The binder covers a mostly helical face of the target, a dephospho-CoA kinase/protein folding accessory domain-containing protein from Gammaproteobacteria. Nonpolar and aromatic side chains run along this face, with charged ones beside them.

Target sequence: MSQIEIVDYSPVWAEEFKSIAAALKQALGDLAVAIDHIGSTSVPGLAAKDVIDIQVSVKALDDQKIVNALSESGYRYRADITRDNLIGYDEGDLNMQKMYFRAPQGQRKIHIHIREIGRVNQAYALLFRDFLRDNPVVSKAYEKIKRELALRFPNDESAYYAIKDPYMDTIFSVACMNKQVNQV

The starting design, a 63-residue minibinder that meets the target with two helices: NDAFEDILRALAEAAKFFYERIRKAIKNSSGGSDSDGDIEKLSKITIEFIFALLKPYMKKVRK

Structure prediction before any mutation:
Amino acid sequence: MSQIEIVDYSPVWAEEFKSIAAALKQALGDLAVAIDHIGSTSVPGLAAKDVIDIQVSVKALDDQKIVNALSESGYRYRADITRDNLIGYDEGDLNMQKMYFRAPQGQRKIHIHIREIGRVNQAYALLFRDFLRDNPVVSKAYEKIKRELALRFPNDESAYYAIKDPYMDTIFSVACMNKQVNQV
Amino acid sequence: NDAFEDILRALAEAAKFFYERIRKAIKNSSGGSDSDGDIEKLSKITIEFIFALLKPYMKKVRK
């Protein structure tokens, strides 16, 4: 039984990520171009659900080798989850494509997103993380929103995410505008 | 500069989406406690969030 629960930031999350990333690198080898800690647990000081979100960046998403490698290590493939949902992107947009895996049975909660280098959803996760790391006032305001949503929708993940996602997309939009200004 | 105006436009569009999504989610949710009170509370913290996003850029956009 899971209820939406926002917990205080734990510095253990960064160490847990390092251990999980090493295991993923061993399983994927050269398939994994990069393995990044993403989501709210990757932002020091930000309260979050106790879930380690990880992005694995790859050259191509339709490689059965990724599924085989991770499944052999016990990661649970969610073949029904094939894309992200960002405001402004149509259902068939390749920029939203991903593969998604959950932690092996009996291990801590991990959400593993496999995304192709150079696509918008792969950049989104990094820009979102980096913006919050650099802007603690925004990070704190975002935390307040998450806590109020968890209080009001503790057993309704659909409602929780439907309201929370626009805040994330707004942070991403601001981060993108800064990057575009700085592009040479 | 144009980056500041683009940020303001994006925040205005996001504010519209926040309000509409908050209303829909509260009306459709089994978890809502006081629908009008919840809309007001979430709308207030959304405004605080928007100001938090604007604050660094207001200092950087100098006359």
């Amino acid at each position: 039984m899971s209820q939406i629960e926002i917990v205080d930031y734990s510095p253990v999350w960064a160490e847990e990520f390092k251990s999980i990333a090493a295991a993923l690198k061993q399983a994927l080898g050269d398939l994994a171009v990069a393995i990044d800690h993403i989501g709210s647990t990757s932002v020091p000081g930000l309260a979050a659900k106790d879930v380690i979100d990880i992005q694995v960046s790859v050259k191509a998403l339709d490689d059965q080798k990724i599924v085989n490698a991770l499944s052999e290590s016990g990661y649970r493939y969610r073949a029904d989850i094939t894309r992200d949902n960002l405001i402004g992107y149509d259902e068939g947009d390749l920029n939203m494509q991903k593969m998604y895996f959950r932690a092996p049975q009996g291990q801590r909660k991990i959400h593993i997103h496999i995304r192709e280098i150079g696509r918008v959803n792969q950049a989104y996760a990094l820009l979102f993380r980096d913006f919050l790391r650099d802007n603690p006032v925004v990070s704190k305001a975002y935390e307040k929103i998450k806590r109020e949503l968890a209080l009001r929708f503790p057993n309704d993940e659909s409602a929780y995410y439907a309201i929370k996602d626009p805040y994330m997309d707004t942070i991403f939009s601001v981060a993108c505008m800064n990057k575009q200004v700085n592009q040479v | 500069n144009d980056a500041f105006e683009d940020i303001l436009r994006a925040l205005a569009e996001a504010a519209k989406f926040f309000y509409e999504r908050i209303r829909k989610a509260i009306k459709n949710s089994s978890g809502g406690s006081d629908s009008d009170g919840d809309i007001e509370k979430l709308s207030k913290i959304t405004i605080e969030f928007i100001f938090a996003l604007l604050k660094p850029y207001m200092k950087k956009v100098r006359k």

All structures here are computed, and each reported effect rests on a prediction of the interface rather than on a measurement. Every variant is built from and compared with the reference, the best design up to that point.

## Variant 1

The edits are D6->L + L11->F + L53->H. Binder D6 has no steady contact, L11 grazes target T170 and V174, and L53 rests against target F131, V138 and V174. Relative to the reference, the edits greatly weaken the predicted association. No reliable pose emerges. A polar histidine among nonpolar neighbors is a plausible cause, though the edits cannot be separated.

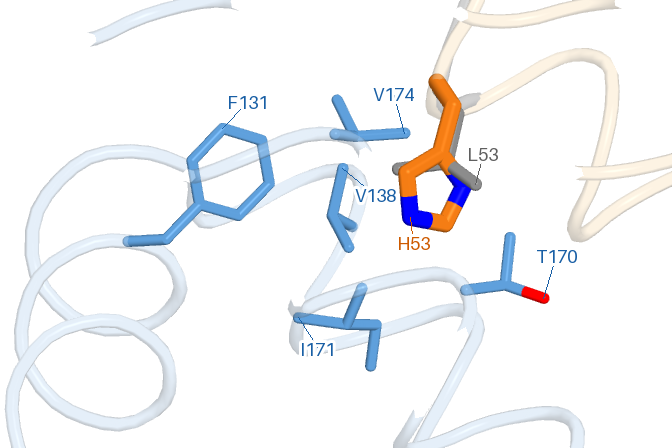
L53->H, with the old side chain in gray, the new one in orange, and target residues including F131, V138 and V174 in blue. In every panel, a dashed line is a polar contact in that particular model; a bond that most other predictions lack is treated as absent in the text.

## Variant 2

Y57->F removes a hydroxyl from a binder residue that touches target V174 and hydrogen-bonds to N178. When this edit is modeled, the complex is essentially unaffected. F57 lies against V174, M177, N178 and V181, while binder L53 loses target F131. The broader packing may offset the missing hydrogen bond.

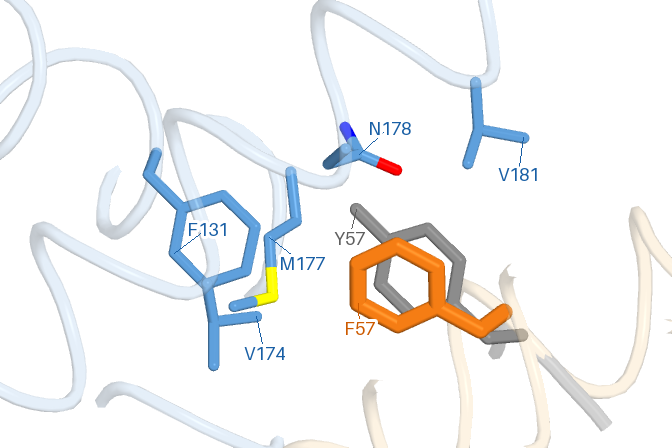
Y57->F beside target V174, M177, N178 and V181.

## Variant 3

R21->I alters a first-helix residue that leans on target P166. It would seem that the edit leaves predicted affinity higher, and this variant becomes the reference. I21 touches both I163 and P166, and binder I22 also reaches I163. Binder T46 gains a backbone hydrogen bond with target Y167, although F49 loses target I145. A compact hydrocarbon probably suits this nonpolar patch better than a flexible, charged arginine.

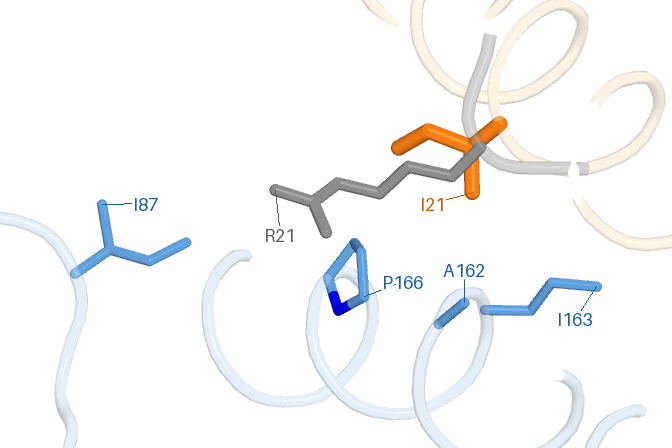
R21->I near target A162, I163 and P166.

## Variant 4

The edits are F18->Y + K41->R + Y57->E. Binder F18 sits against target P166 and Y167, K41 pairs with E148 close to the like-charged R152, and Y57 touches V174. Set against the reference, this variant is a weaker predicted binder.

Y18 adds hydrogen bonds to T170 and the P166 backbone, R41 keeps the salt bridge, and E57 still meets V174. Elsewhere, binder I22 loses I163, and the S29 bond to target D156 and the T46 backbone bond disappear. The new polar contacts may not repay the cost of shedding water, but no single edit can be blamed.

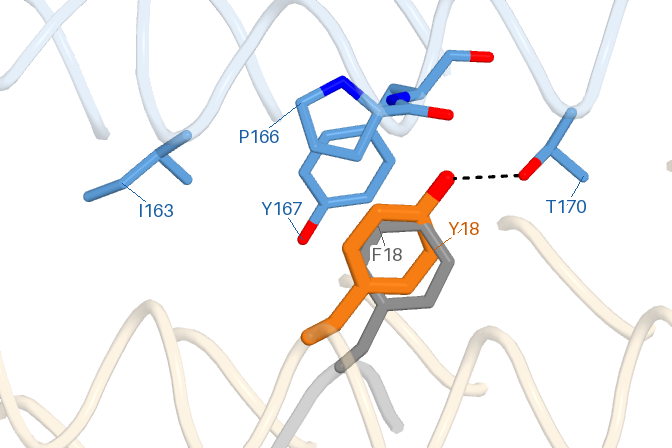
F18->Y near target P166, Y167 and T170.

## Variant 5

I22->A + E48->K shortens a binder side chain touching target I163 and reverses the charge that pairs with target K144. The pair sharply weakens the modeled association, leaving no dependable pose. Lost packing, repulsion between lysines, or both could be responsible.

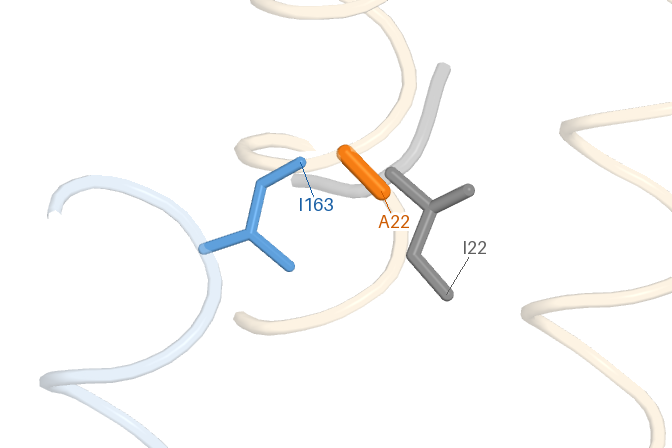
I22->A beside target I163.

## Variant 6

K41->P + L42->E changes neighbors in the second helix. Binder K41 forms a salt bridge with target E148, and L42 nestles against I145, L149 and R152. When these edits are modeled, the complex is severely destabilized, and the binder cannot be placed with confidence. Proline may disrupt the helix, and glutamate would bring charge to a partly nonpolar site.

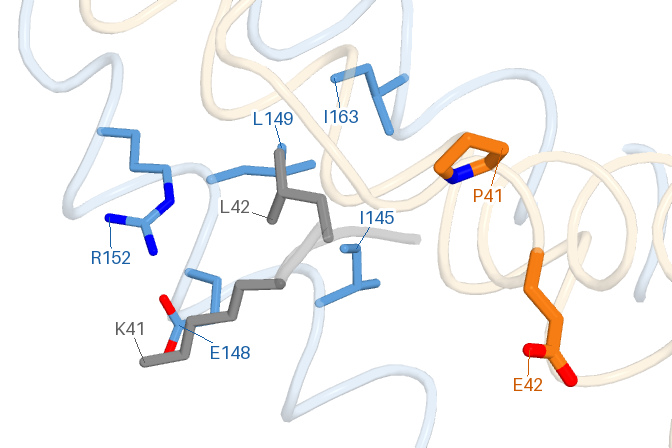
K41->P + L42->E, laid onto the earlier design's pose, near target I145, E148, L149 and R152.

## Variant 7

The edits are S29->N + D38->Y + F49->L. Binder S29 touches target F153 and hydrogen-bonds to D156, D38 pairs with R152, and F49 lies among A141, Y167, T170 and I171. Together they appear to leave predicted affinity much lower.

N29 only brushes D156 and A159. Y38 rests on E148 and R152 and bonds to the E148 backbone, but forms no salt bridge, while L49 trades T170 for I145. Losing polar partners and a central aromatic ring could each contribute.

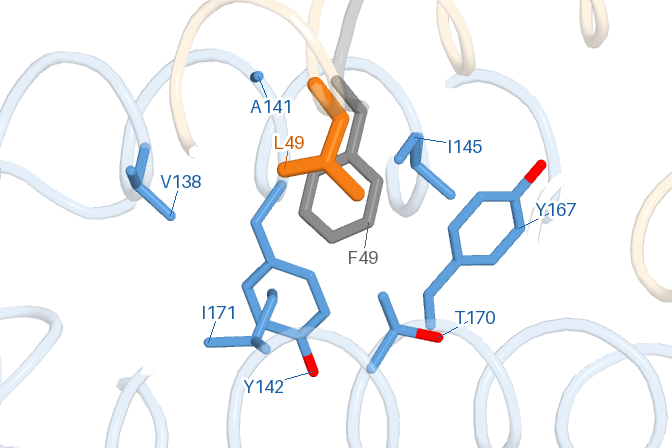
F49->L among target A141, I145, Y167, T170 and I171.

## Variant 8

A10->F + I26->V + S30->F changes the first helix. Binder A10 and S30 make no lasting contact, and I26 skims target F153. This variant is predicted to bind more strongly and becomes the reference.

F10 spreads over T170, S173, V174 and M177, F30 meets R152 and F153, and V26 remains marginal. Binder I7, F17 and A25 also gain contacts. The new rings probably help by covering unused surface, although their separate contributions are unknown.

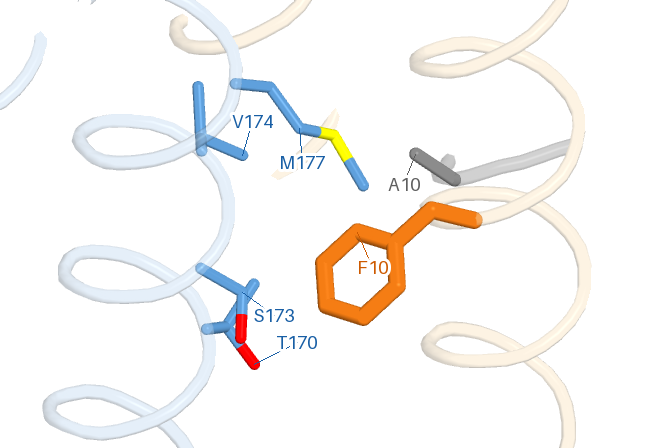
A10->F, with the old binder laid onto the new pose, against target T170, S173, V174 and M177.

## Variant 9

F10->M + A52->R replaces that ring over target T170, S173, V174 and M177, along with a binder alanine touching V137 and V138. Relative to the reference, the edits weaken the predicted association.

M10 makes no steady contact, R52 keeps only V137, and binder E48 loses its salt bridge to K144. Flexible methionine may be a poor substitute for a broad ring, though the bulky arginine could matter as well.

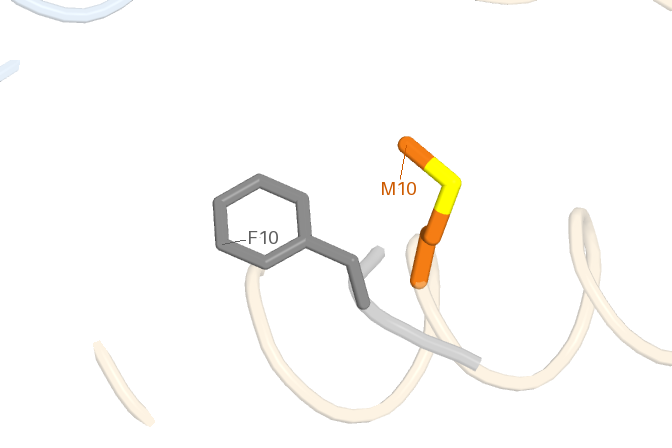
F10->M, with the old binder laid onto the new pose and no target residue close enough to be drawn.

## Variant 10

P56->S + K60->A edits the end of the binder's second helix, where neither residue consistently touches the target. When the pair is modeled, the complex is stabilized, and the variant becomes the reference.

S56 rests on target F131 and hydrogen-bonds to N178, including through the backbone. A60 also touches N178, while binder Y57 gives up its bond to N178 and reaches V181. Replacing proline frees a backbone amide and may relax the helix, and a small alanine may allow a closer approach.

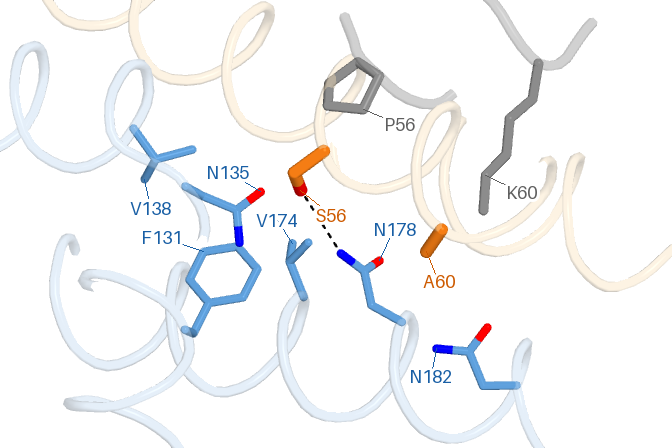
P56->S + K60->A near target F131, N135 and N178.

## Variant 11

The edits are A25->G + F30->S + E48->V. Binder A25 touches target A159 and I163, F30 covers R152 and F153, and E48 pairs with K144. Predicted affinity ends up far lower, with no trustworthy pose. Each edit removes an interacting group, and glycine may also loosen the helix.

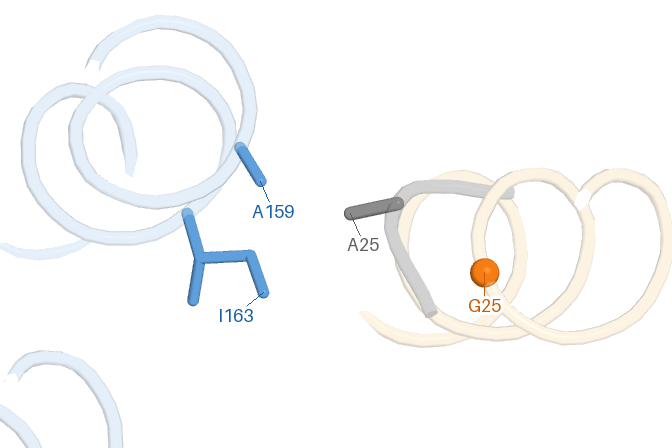
A25->G, laid onto the earlier design's pose, beside target A159 and I163.

## Variant 12

A25->E lengthens the binder residue facing target A159 and I163. Set against the reference, this variant is a roughly equivalent predicted binder. E25 keeps those contacts and adds A162, with small gains and losses elsewhere. Its carbon stem presumably packs while the charge stays exposed to water.

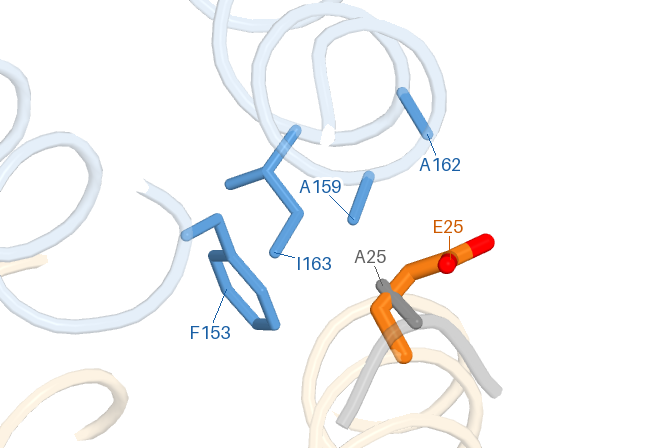
A25->E near target A159, A162 and I163.

## Variant 13

D38->N neutralizes the binder aspartate paired with target R152. The edit does not appreciably alter the predicted association. N38 still lies against R152 and hydrogen-bonds to it, suggesting that a polar partner suffices here.

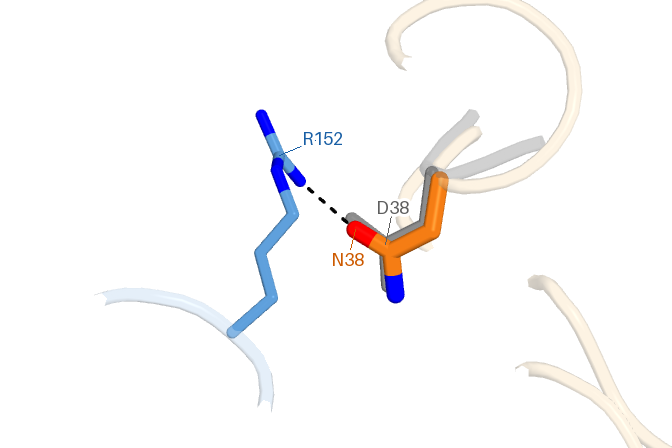
D38->N beside target R152.

## Variant 14

L53->Y enlarges the binder leucine seated among target F131, V138, I171 and V174. When it is modeled, the complex is strongly destabilized.

Y53 touches only T170 and V174, and binder I7 and F10 lose contacts too. This edit stands alone, so position 53 is clearly sensitive in the model. The site probably cannot accommodate a rigid ring bearing a polar group, which would also fit the histidine in variant 1.

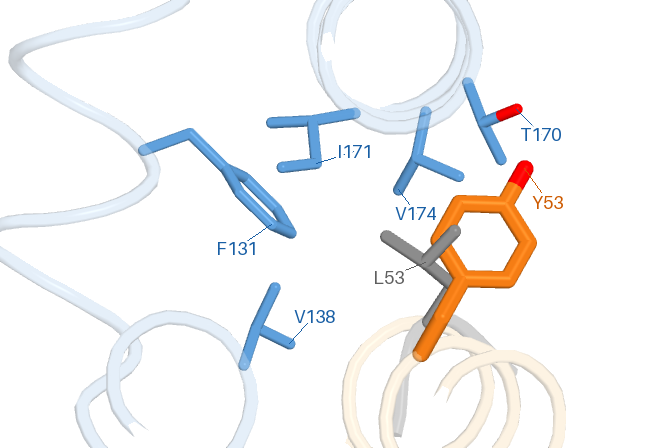
L53->Y among target F131, V138, T170, I171 and V174.

## Variant 15

The edits are F18->Y + Y57->L + A60->E. Binder F18 contacts target P166, Y167 and T170, Y57 contacts N178 and V181, and A60 touches N178. It would seem that they leave predicted affinity much lower.

Y18 again adds hydrogen bonds, L57 touches only V174, and E60 stays on N178, but binder S56 loses its bonds to N178. This variant shares F18->Y and the loss of the ring at 57 with variant 4, so either could underlie both declines.

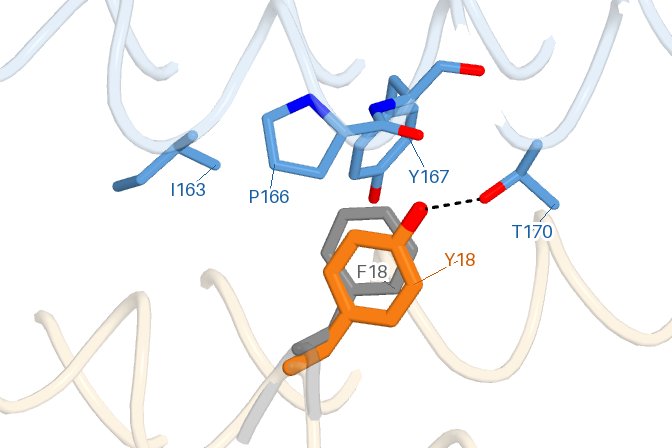
F18->Y beside target I163, P166, Y167 and T170.

## Variant 16

The edits are F10->A + L42->I + L53->Y. Binder F10 covers target T170, S173, V174 and M177, L42 meets L149 and R152, and L53 sits among F131, V138, I171 and V174. This variant is predicted to bind far more weakly and yields no credible pose. L53->Y is damaging even alone, so little can be concluded about the other edits.

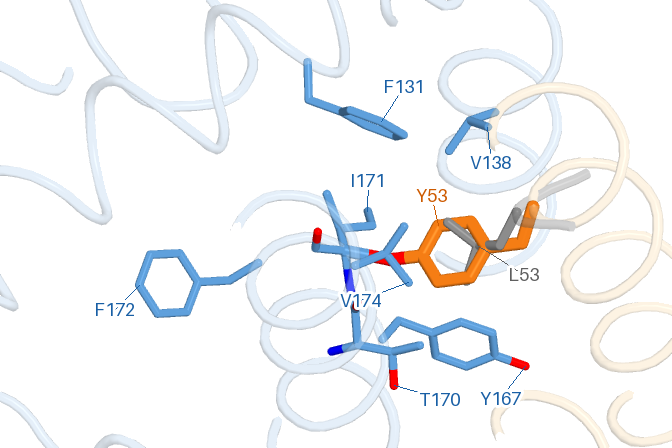
L53->Y near target F131, V138, I171 and V174.

## What the target wants

The best design is variant 10, which carries R21->I, A10->F, I26->V, S30->F, P56->S and K60->A. Its interface is confidently modeled, and its predicted binding is far better than that of the starting design.

Final sequence: NDAFEDILRFLAEAAKFFYEIIRKAVKNSFGGSDSDGDIEKLSKITIEFIFALLKSYMKAVRK

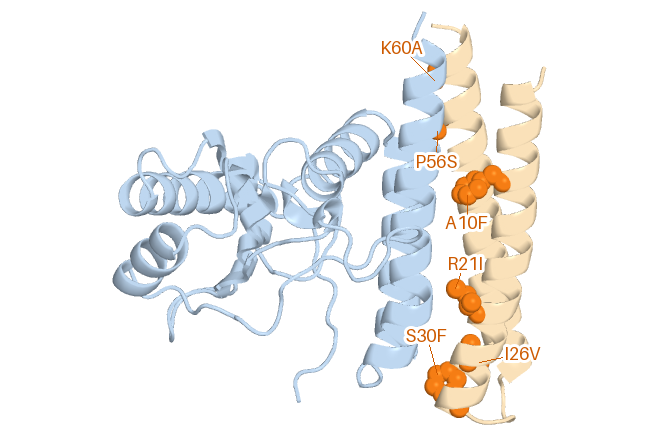
The final complex, with the target in pale blue, the binder in pale orange, and side chains that differ from the start as orange spheres.

The predictions favor broad nonpolar coverage. The clearest preferences are leucine at binder position 53, against target F131, V138, I171 and V174, and isoleucine at 21, against I163 and P166. Binder F18, L42 and F49 fill out the core, and phenylalanines at 10 and 30 extend it toward target M177 and F153, although these were only changed in combination.

Around the core, the favored design has small residues at 56 and 60 by target N178, and E48 opposite K144. Position 38 accepts aspartate or asparagine, 57 either tyrosine or phenylalanine, and 25 alanine or glutamate.

The predictions argue most directly against tyrosine at 53. Less certainly, they disfavor shrinking core side chains, adding polar groups at nonpolar contacts, removing the acid at 48, and placing proline or glycine within the contacting helices.